Single mutations in a minibinder against a DUF2642 domain-containing protein

The binder covers a target surface made mostly of beta strands, where an exposed strand edge and a patch of hydrophobic side chains are bordered by polar and acidic residues. The target is a DUF2642 domain-containing protein from Bacillaceae, possibly one domain of it, and the binder has 94 residues. Every structure here is predicted, and every outcome comes from scoring a modelled interface, not from measurement.

Target sequence: MFFCCYRRYVEKIKHLLFSNRFAEFIQENTKKAVEEVVYSDTFKEYVINIIKEFQESPFKEIAEQYIGKEVVIETTAGPLEGVVIFVGDDYLELVESPTSTVLLPFTSIVTIQSA

Starting binder sequence: SPYIDKTVRIILPKQGILTFKIRYRLEGDELLLDIRTYDENGNFLQEIELTMERPKDEDVIDRLIAKGLLKFAMKNGSPPEVLKKTFSAEDFLQ

Backbone model:
């Protein structure tokens, strides 16, 4: 009884540990595969182009109305205040202070309004 | 010729804020650039020195630099990615 149960018990423990390592291996490799796609340059560029297309046309025209004006811009990193000095095809330039200029892609803009 | 100093911040939609401290001068037919990059917390990331062809119109230099920085930041994004990548005068010309 004692010797038979001991060896089988050890083998069950090894099987359990081996099974757990296999599950972790599958999980880790699945995570790596998903991360490889999500962080790929191709997928990143695809997502960026969709965001640019959605934002670029109407937001450029709106932003151009504020050139030379003091604005408050809500951004993905919080609010900014300054003077719009340039509006490009997919970004604007905001002067916060005499020594600091902010480049603000339209994809980082939530709202623009007069200060 | 004297150096010109500029500070440019770029706000990326998911990657946060990058700060670029730029020093440039015109020397003959060349534009010499020194670009120091900092993360949102003020940590130094890298310094890059570039030599470029001097633009005919000096009034466009600041915007040329801004477009190059924006292109670099949008492509490379986060501070760790900035450290893995270098950029060149060619990045500013496109």
């Amino acid at each position: 009884m004692f010797f038979c149960c001991y060896r089988r018990y050890v083998e069950k423990i090894k099987h359990l540990l081996f099974s757990n390592r296999f599950a972790e291996f599958i999980q880790e490799n699945t995570k790596k595969a998903v991360e490889e796609v999500v962080y790929s340059d191709t997928f990143k560029e695809y997502v960026i182009n969709i965001i640019k297309e959605f934002q670029e046309s109407p937001f450029k025209e709106i932003a151009e109305q504020y050139i030379g004006k003091e604005v408050v811009i809500e951004t993905t990193a919080g609010p900014l205040e300054g003077v719009v000095i340039f509006v490009g095809d997919d970004y604007l330039e905001l002067v916060e202070s005499p020594t600091s200029t902010v480049l603000l892609p339209f994809t980082s803009i939530v709202t623009i309004q007069s200060a | 010729s004297p150096y010109i100093d500029k500070t440019v911040r770029i706000i990326l939609p998911k990657q946060g804020i990058l700060t670029f401290k730029i020093r440039y001068r015109l020397e003959g037919d060349e534009l010499l650039l020194d670009i120091r990059t900092y993360d949102e917390n003020g940590n130094f990331l890298q310094e890059i020195e570039l030599t470029m062809e001097r633009p005919k119109d000096e009034d466009v230099i600041d915007r040329l630099i801004a477009k190059g920085l924006l292109k670099f930041a949008m492509k490379n994004g986060s501070p760790p990615e900035v450290l893995k990548k270098t950029f060149s005068a060619e990045d500013f010309l496109q």

In the starting model, the binder's first strand pairs with the target's strand edge, with binder T7, R9 and I11 making backbone hydrogen bonds to target T101 and L103. The binder's first helix lies alongside, placing R63, A66, L70 and M74 against a patch formed by target F86, Y91, L103 and P105. Each mutant carries one binder mutation and is compared with the best design so far, from which it is made.

P13A, in the loop after the first strand, is predicted to be helpful. Proline makes a backbone hydrogen bond to target T76 and rests against T107, whereas the alanine backbone bonds to target S108. Removing the proline ring frees an amide and relaxes the backbone, which may let the loop settle more favorably. The mutation is carried forward.

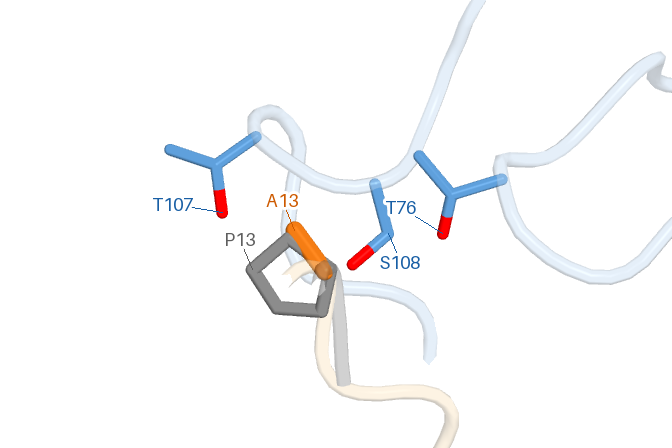
P13A is shown with the old side chain in gray, the new one in orange, and target T76, T107 and S108 in blue. Dashes in these pictures mark polar contacts in a single prediction; the text goes by what most predictions agree on, which may be fewer bonds.

I11W, in the first strand, is predicted to bind far worse. Isoleucine fits among target L80, V102 and L104 while its backbone bonds to target L103 and S108. With tryptophan, the binder cannot be placed reliably, suggesting that the indole is too bulky for this hydrophobic site.

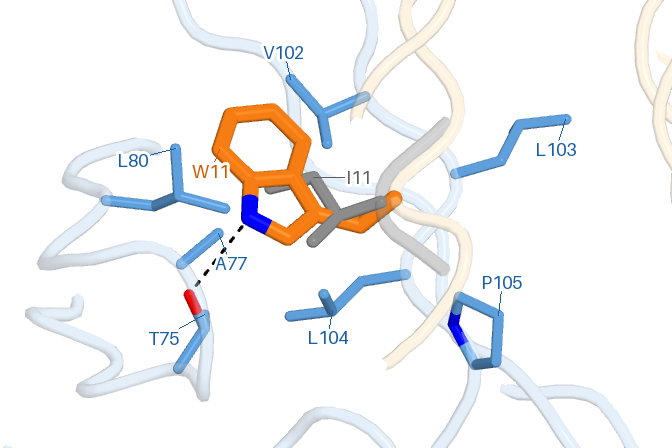
I11W is shown with target residues including L80, V102 and L104.

The helix mutant A66S is inferior by the score. Both side chains touch target L103, so the difference may lie in the cost of holding a polar hydroxyl against a leucine.

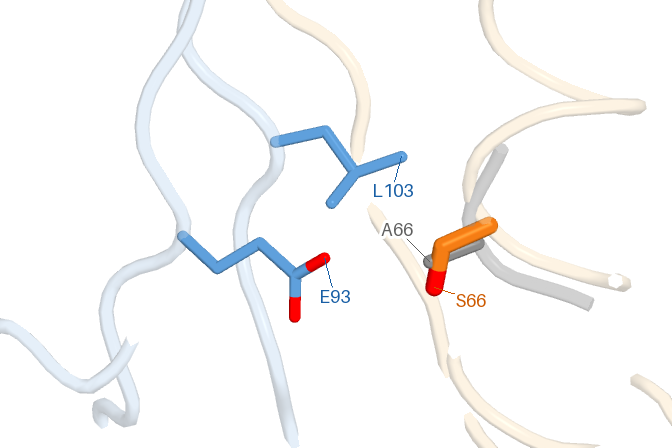
A66S is shown beside target E93 and L103.

R9Y, in the first strand, is predicted to be very harmful. Besides pairing through its backbone, arginine forms a salt bridge with target E96 and lies against V102. The mutant has no dependable binding mode, plausibly because a rigid, neutral ring replaces neither the charge nor the flexible reach of arginine.

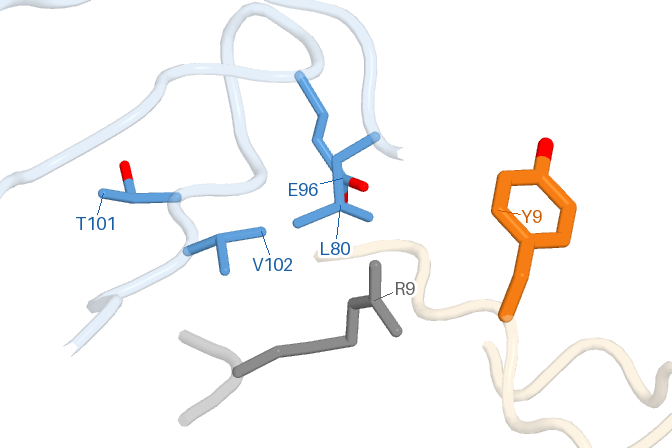
R9Y is laid onto the earlier design's pose, near target L80, E96, T101 and V102.

With I11Y, the design is far inferior by the score. The fit of isoleucine against target L80, V102 and L104 again gives way to an uncertain placement. Like tryptophan, tyrosine probably needs more room than the site offers.

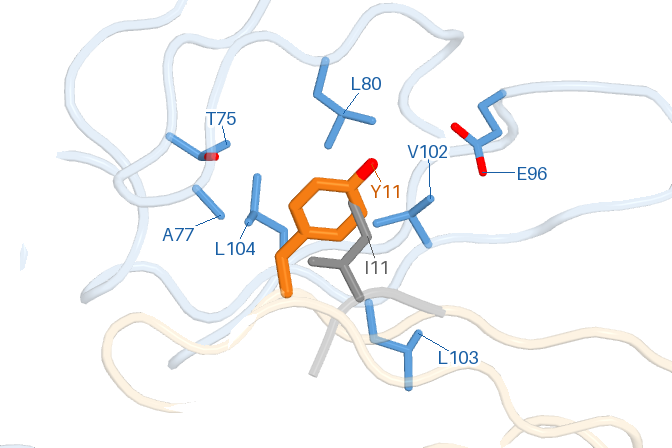
I11Y is shown with target residues including L80, E96, V102 and L104.

L70F, in the first helix, is predicted to bind better. In the best design so far, leucine touches only target Y91, while phenylalanine reaches target D90, Y91, L103 and P105. The broad ring appears to cover this largely nonpolar patch more fully. Elsewhere, binder K6 gains a hydrogen bond to the backbone of target P98. L70F is kept alongside P13A.

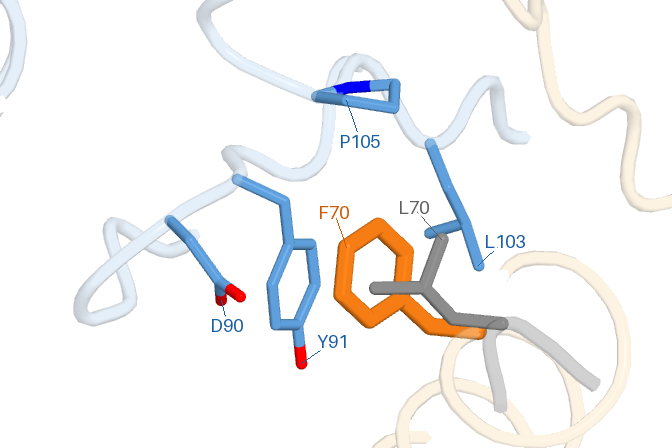
L70F is shown with target D90, Y91, L103 and P105.

The loop mutation E90A is predicted to be harmful. Neither glutamate nor alanine makes lasting contact with the target, so the contacts do not explain this result.

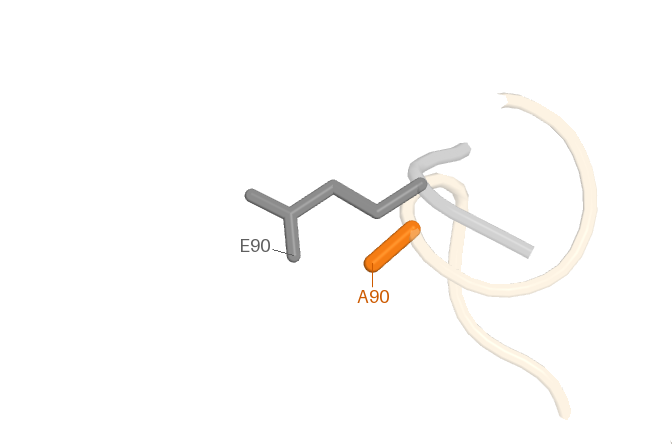
E90A is shown with no target residue close enough to be drawn.

M74E, in the first helix, is inferior by the score. Methionine only grazes target P105 in the best design so far, but glutamate brings a negative charge close to target D90. Repulsion between the two carboxylates is the likely cost.

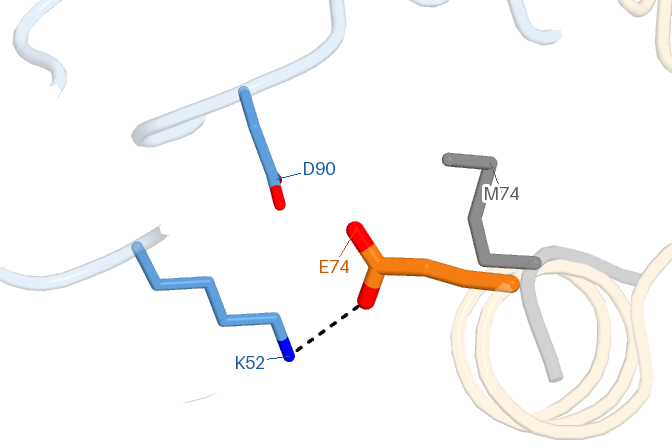
M74E is shown near target K52 and D90, with the old binder laid onto the new pose.

The mutant R63L, in the same helix, is predicted to bind worse. Arginine and leucine both lie against target F86, but in the mutant binder I11 loses contact with target L80. Leucine may be a poorer neighbor for the acidic target E93 and may shift the binder a little. The starting model's salt bridge to E93 is already absent before this mutation, so its loss is not an evident cause.

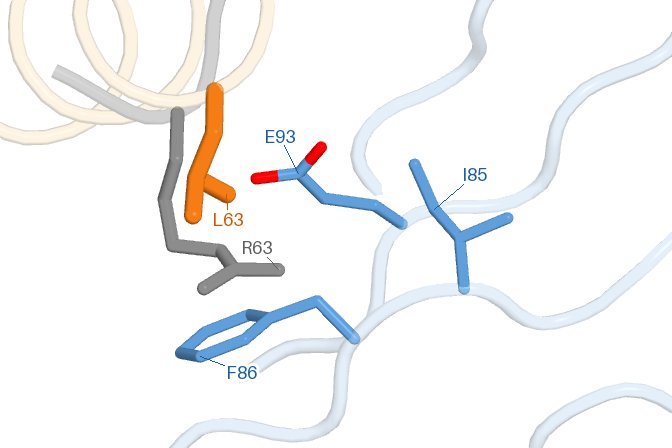
R63L is shown beside target I85, F86 and E93.

K6V, early in the first strand, is predicted to be strongly harmful. Lysine hydrogen-bonds to the backbone of target P98, and with valine no convincing complex emerges. A short hydrocarbon side chain cannot offer such a bond, although that may be only part of the reason, since earlier designs dock without it.

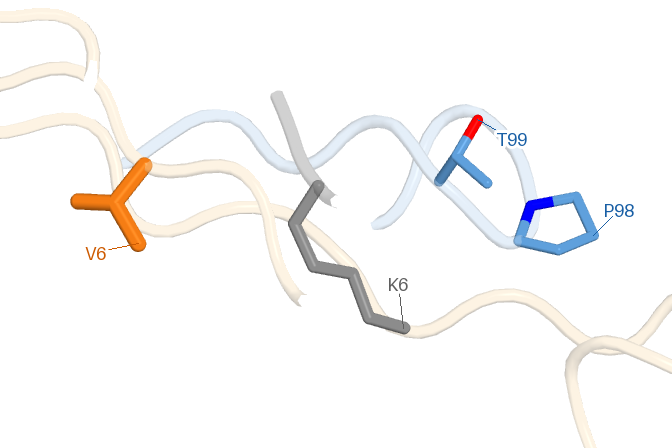
K6V is laid onto the earlier design's pose, beside target P98 and T99.

By the score, the loop mutant A13Y is inferior. Tyrosine keeps alanine's backbone bond to target S108 and adds packing against T76 and T107. More contact is not necessarily better: fitting a large ring against these polar residues may strain the loop or displace water at a cost. Alanine stays.

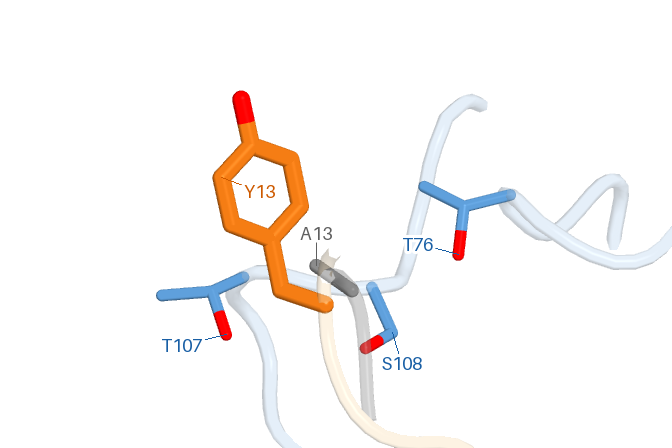
A13Y is shown with target T76, T107 and S108.

D5A, in the first strand, is predicted to bind much worse. Aspartate only brushes target T99, yet the mutant docks differently, with alanine lightly touching target D90 and Y91. The aspartate may help favor the original arrangement, but its slight contact does not account for so large an effect.

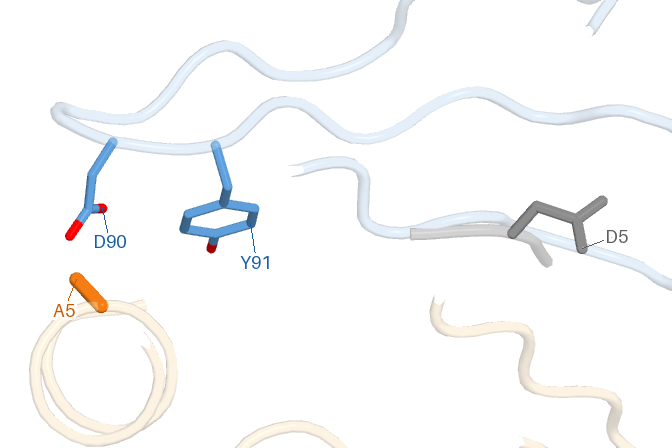
D5A is shown near target D90 and Y91, with the old binder laid onto the new pose.

T7V, in the same strand, is far inferior by the score. Threonine pairs through its backbone with target T99 and T101, whereas the valine mutant has no trustworthy placement. The two side chains are nearly the same shape, which points to a role for the hydroxyl, though the backbone contacts do not reveal it.

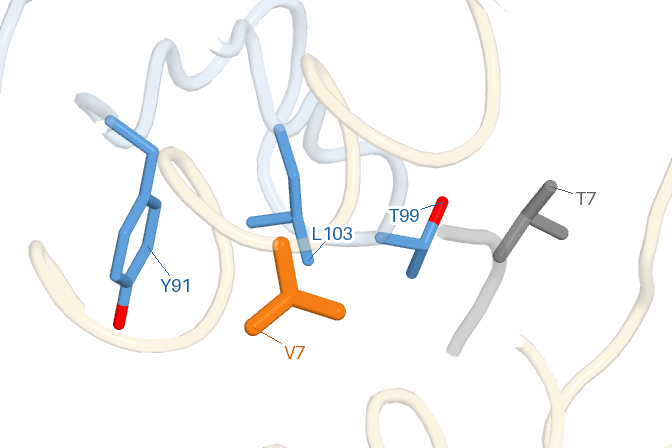
T7V is laid onto the earlier design's pose, with target Y91, T99 and L103.

The helix mutation F70A is predicted to be very harmful. It removes the ring that spans target D90, Y91, L103 and P105, and the model no longer settles on a complex. Alanine, leucine and phenylalanine rank in order of size here, consistent with a patch that needs substantial hydrophobic cover. Phenylalanine is retained.

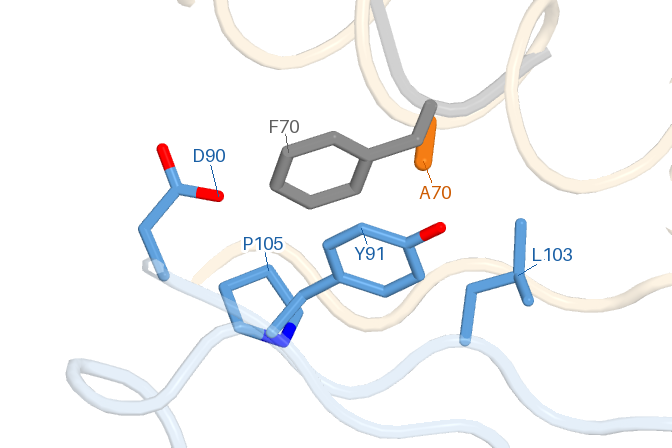
F70A is shown with target D90, Y91, L103 and P105.

R63Q is predicted to be harmless, scoring about the same as the best design so far. Glutamine preserves the contact with target F86 and adds a hydrogen bond to target E93. Taken with R63L, this suggests that the position suits a long side chain with a polar tip, and that positive charge is optional. With no clear gain, arginine stays.

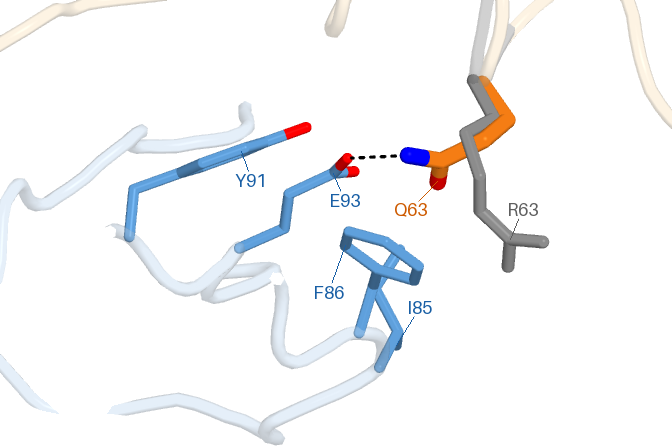
R63Q is shown beside target I85, F86, Y91 and E93.

The first-strand mutant I11T is predicted to bind far worse. Isoleucine now contacts target A77 as well as L80, V102 and L104, and with threonine the binder's position becomes uncertain. Threonine keeps the branched shape but is smaller and polar. Together with the two aromatic mutants, it implies that both size and hydrophobicity matter here.

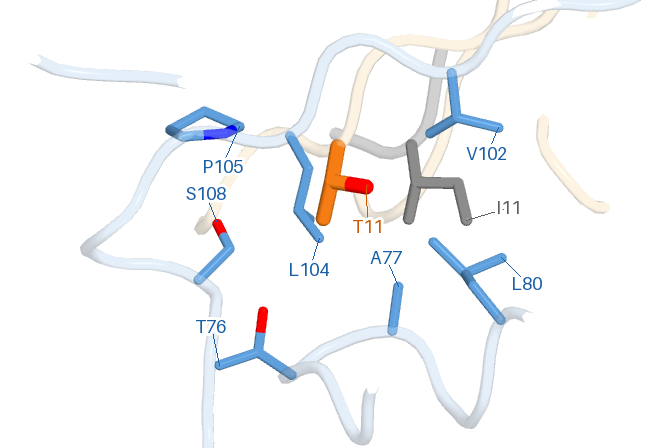
I11T is shown with target residues including A77, L80, V102 and L104.

The best design overall combines P13A and L70F. It is predicted to bind far better than the starting design, and its interface is modelled with confidence.

Final binder sequence: SPYIDKTVRIILAKQGILTFKIRYRLEGDELLLDIRTYDENGNFLQEIELTMERPKDEDVIDRLIAKGLFKFAMKNGSPPEVLKKTFSAEDFLQ

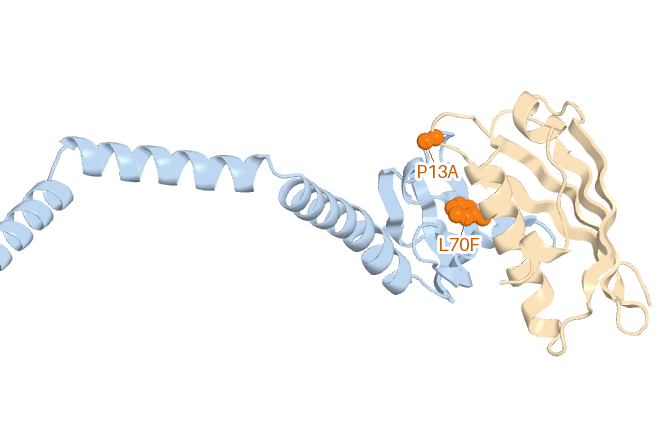
The final complex is shown with the target in pale blue, the binder in pale orange, and the side chains introduced by P13A and L70F as orange spheres.

For this target, the predictions favor a binder strand that pairs with target T99, T101 and L103, supported by a helix over the neighboring hydrophobic patch. Target L103 is central, contacting binder V8, I10, A66 and F70. On the binder strand, the preferred side chains are isoleucine at 11 for the hydrophobic site, arginine at 9 opposite target E96, and lysine at 6 within reach of target P98. Binder D5 and T7 are also favored, for less evident reasons. The following loop does best with a small alanine at 13. On the helix, the predictions favor an aromatic ring at 70, a small nonpolar residue at 66, and arginine or glutamine at 63.

They disfavor aromatic or small polar residues at binder position 11, proline or tyrosine at 13, tyrosine at 9, a hydroxyl at 66, a small side chain at 70, and negative charge at 74 near target D90. The nonpolar replacements tried at binder positions 5, 6, 7, 63 and 90 are also best avoided, even where the original residue makes little or no contact with the target.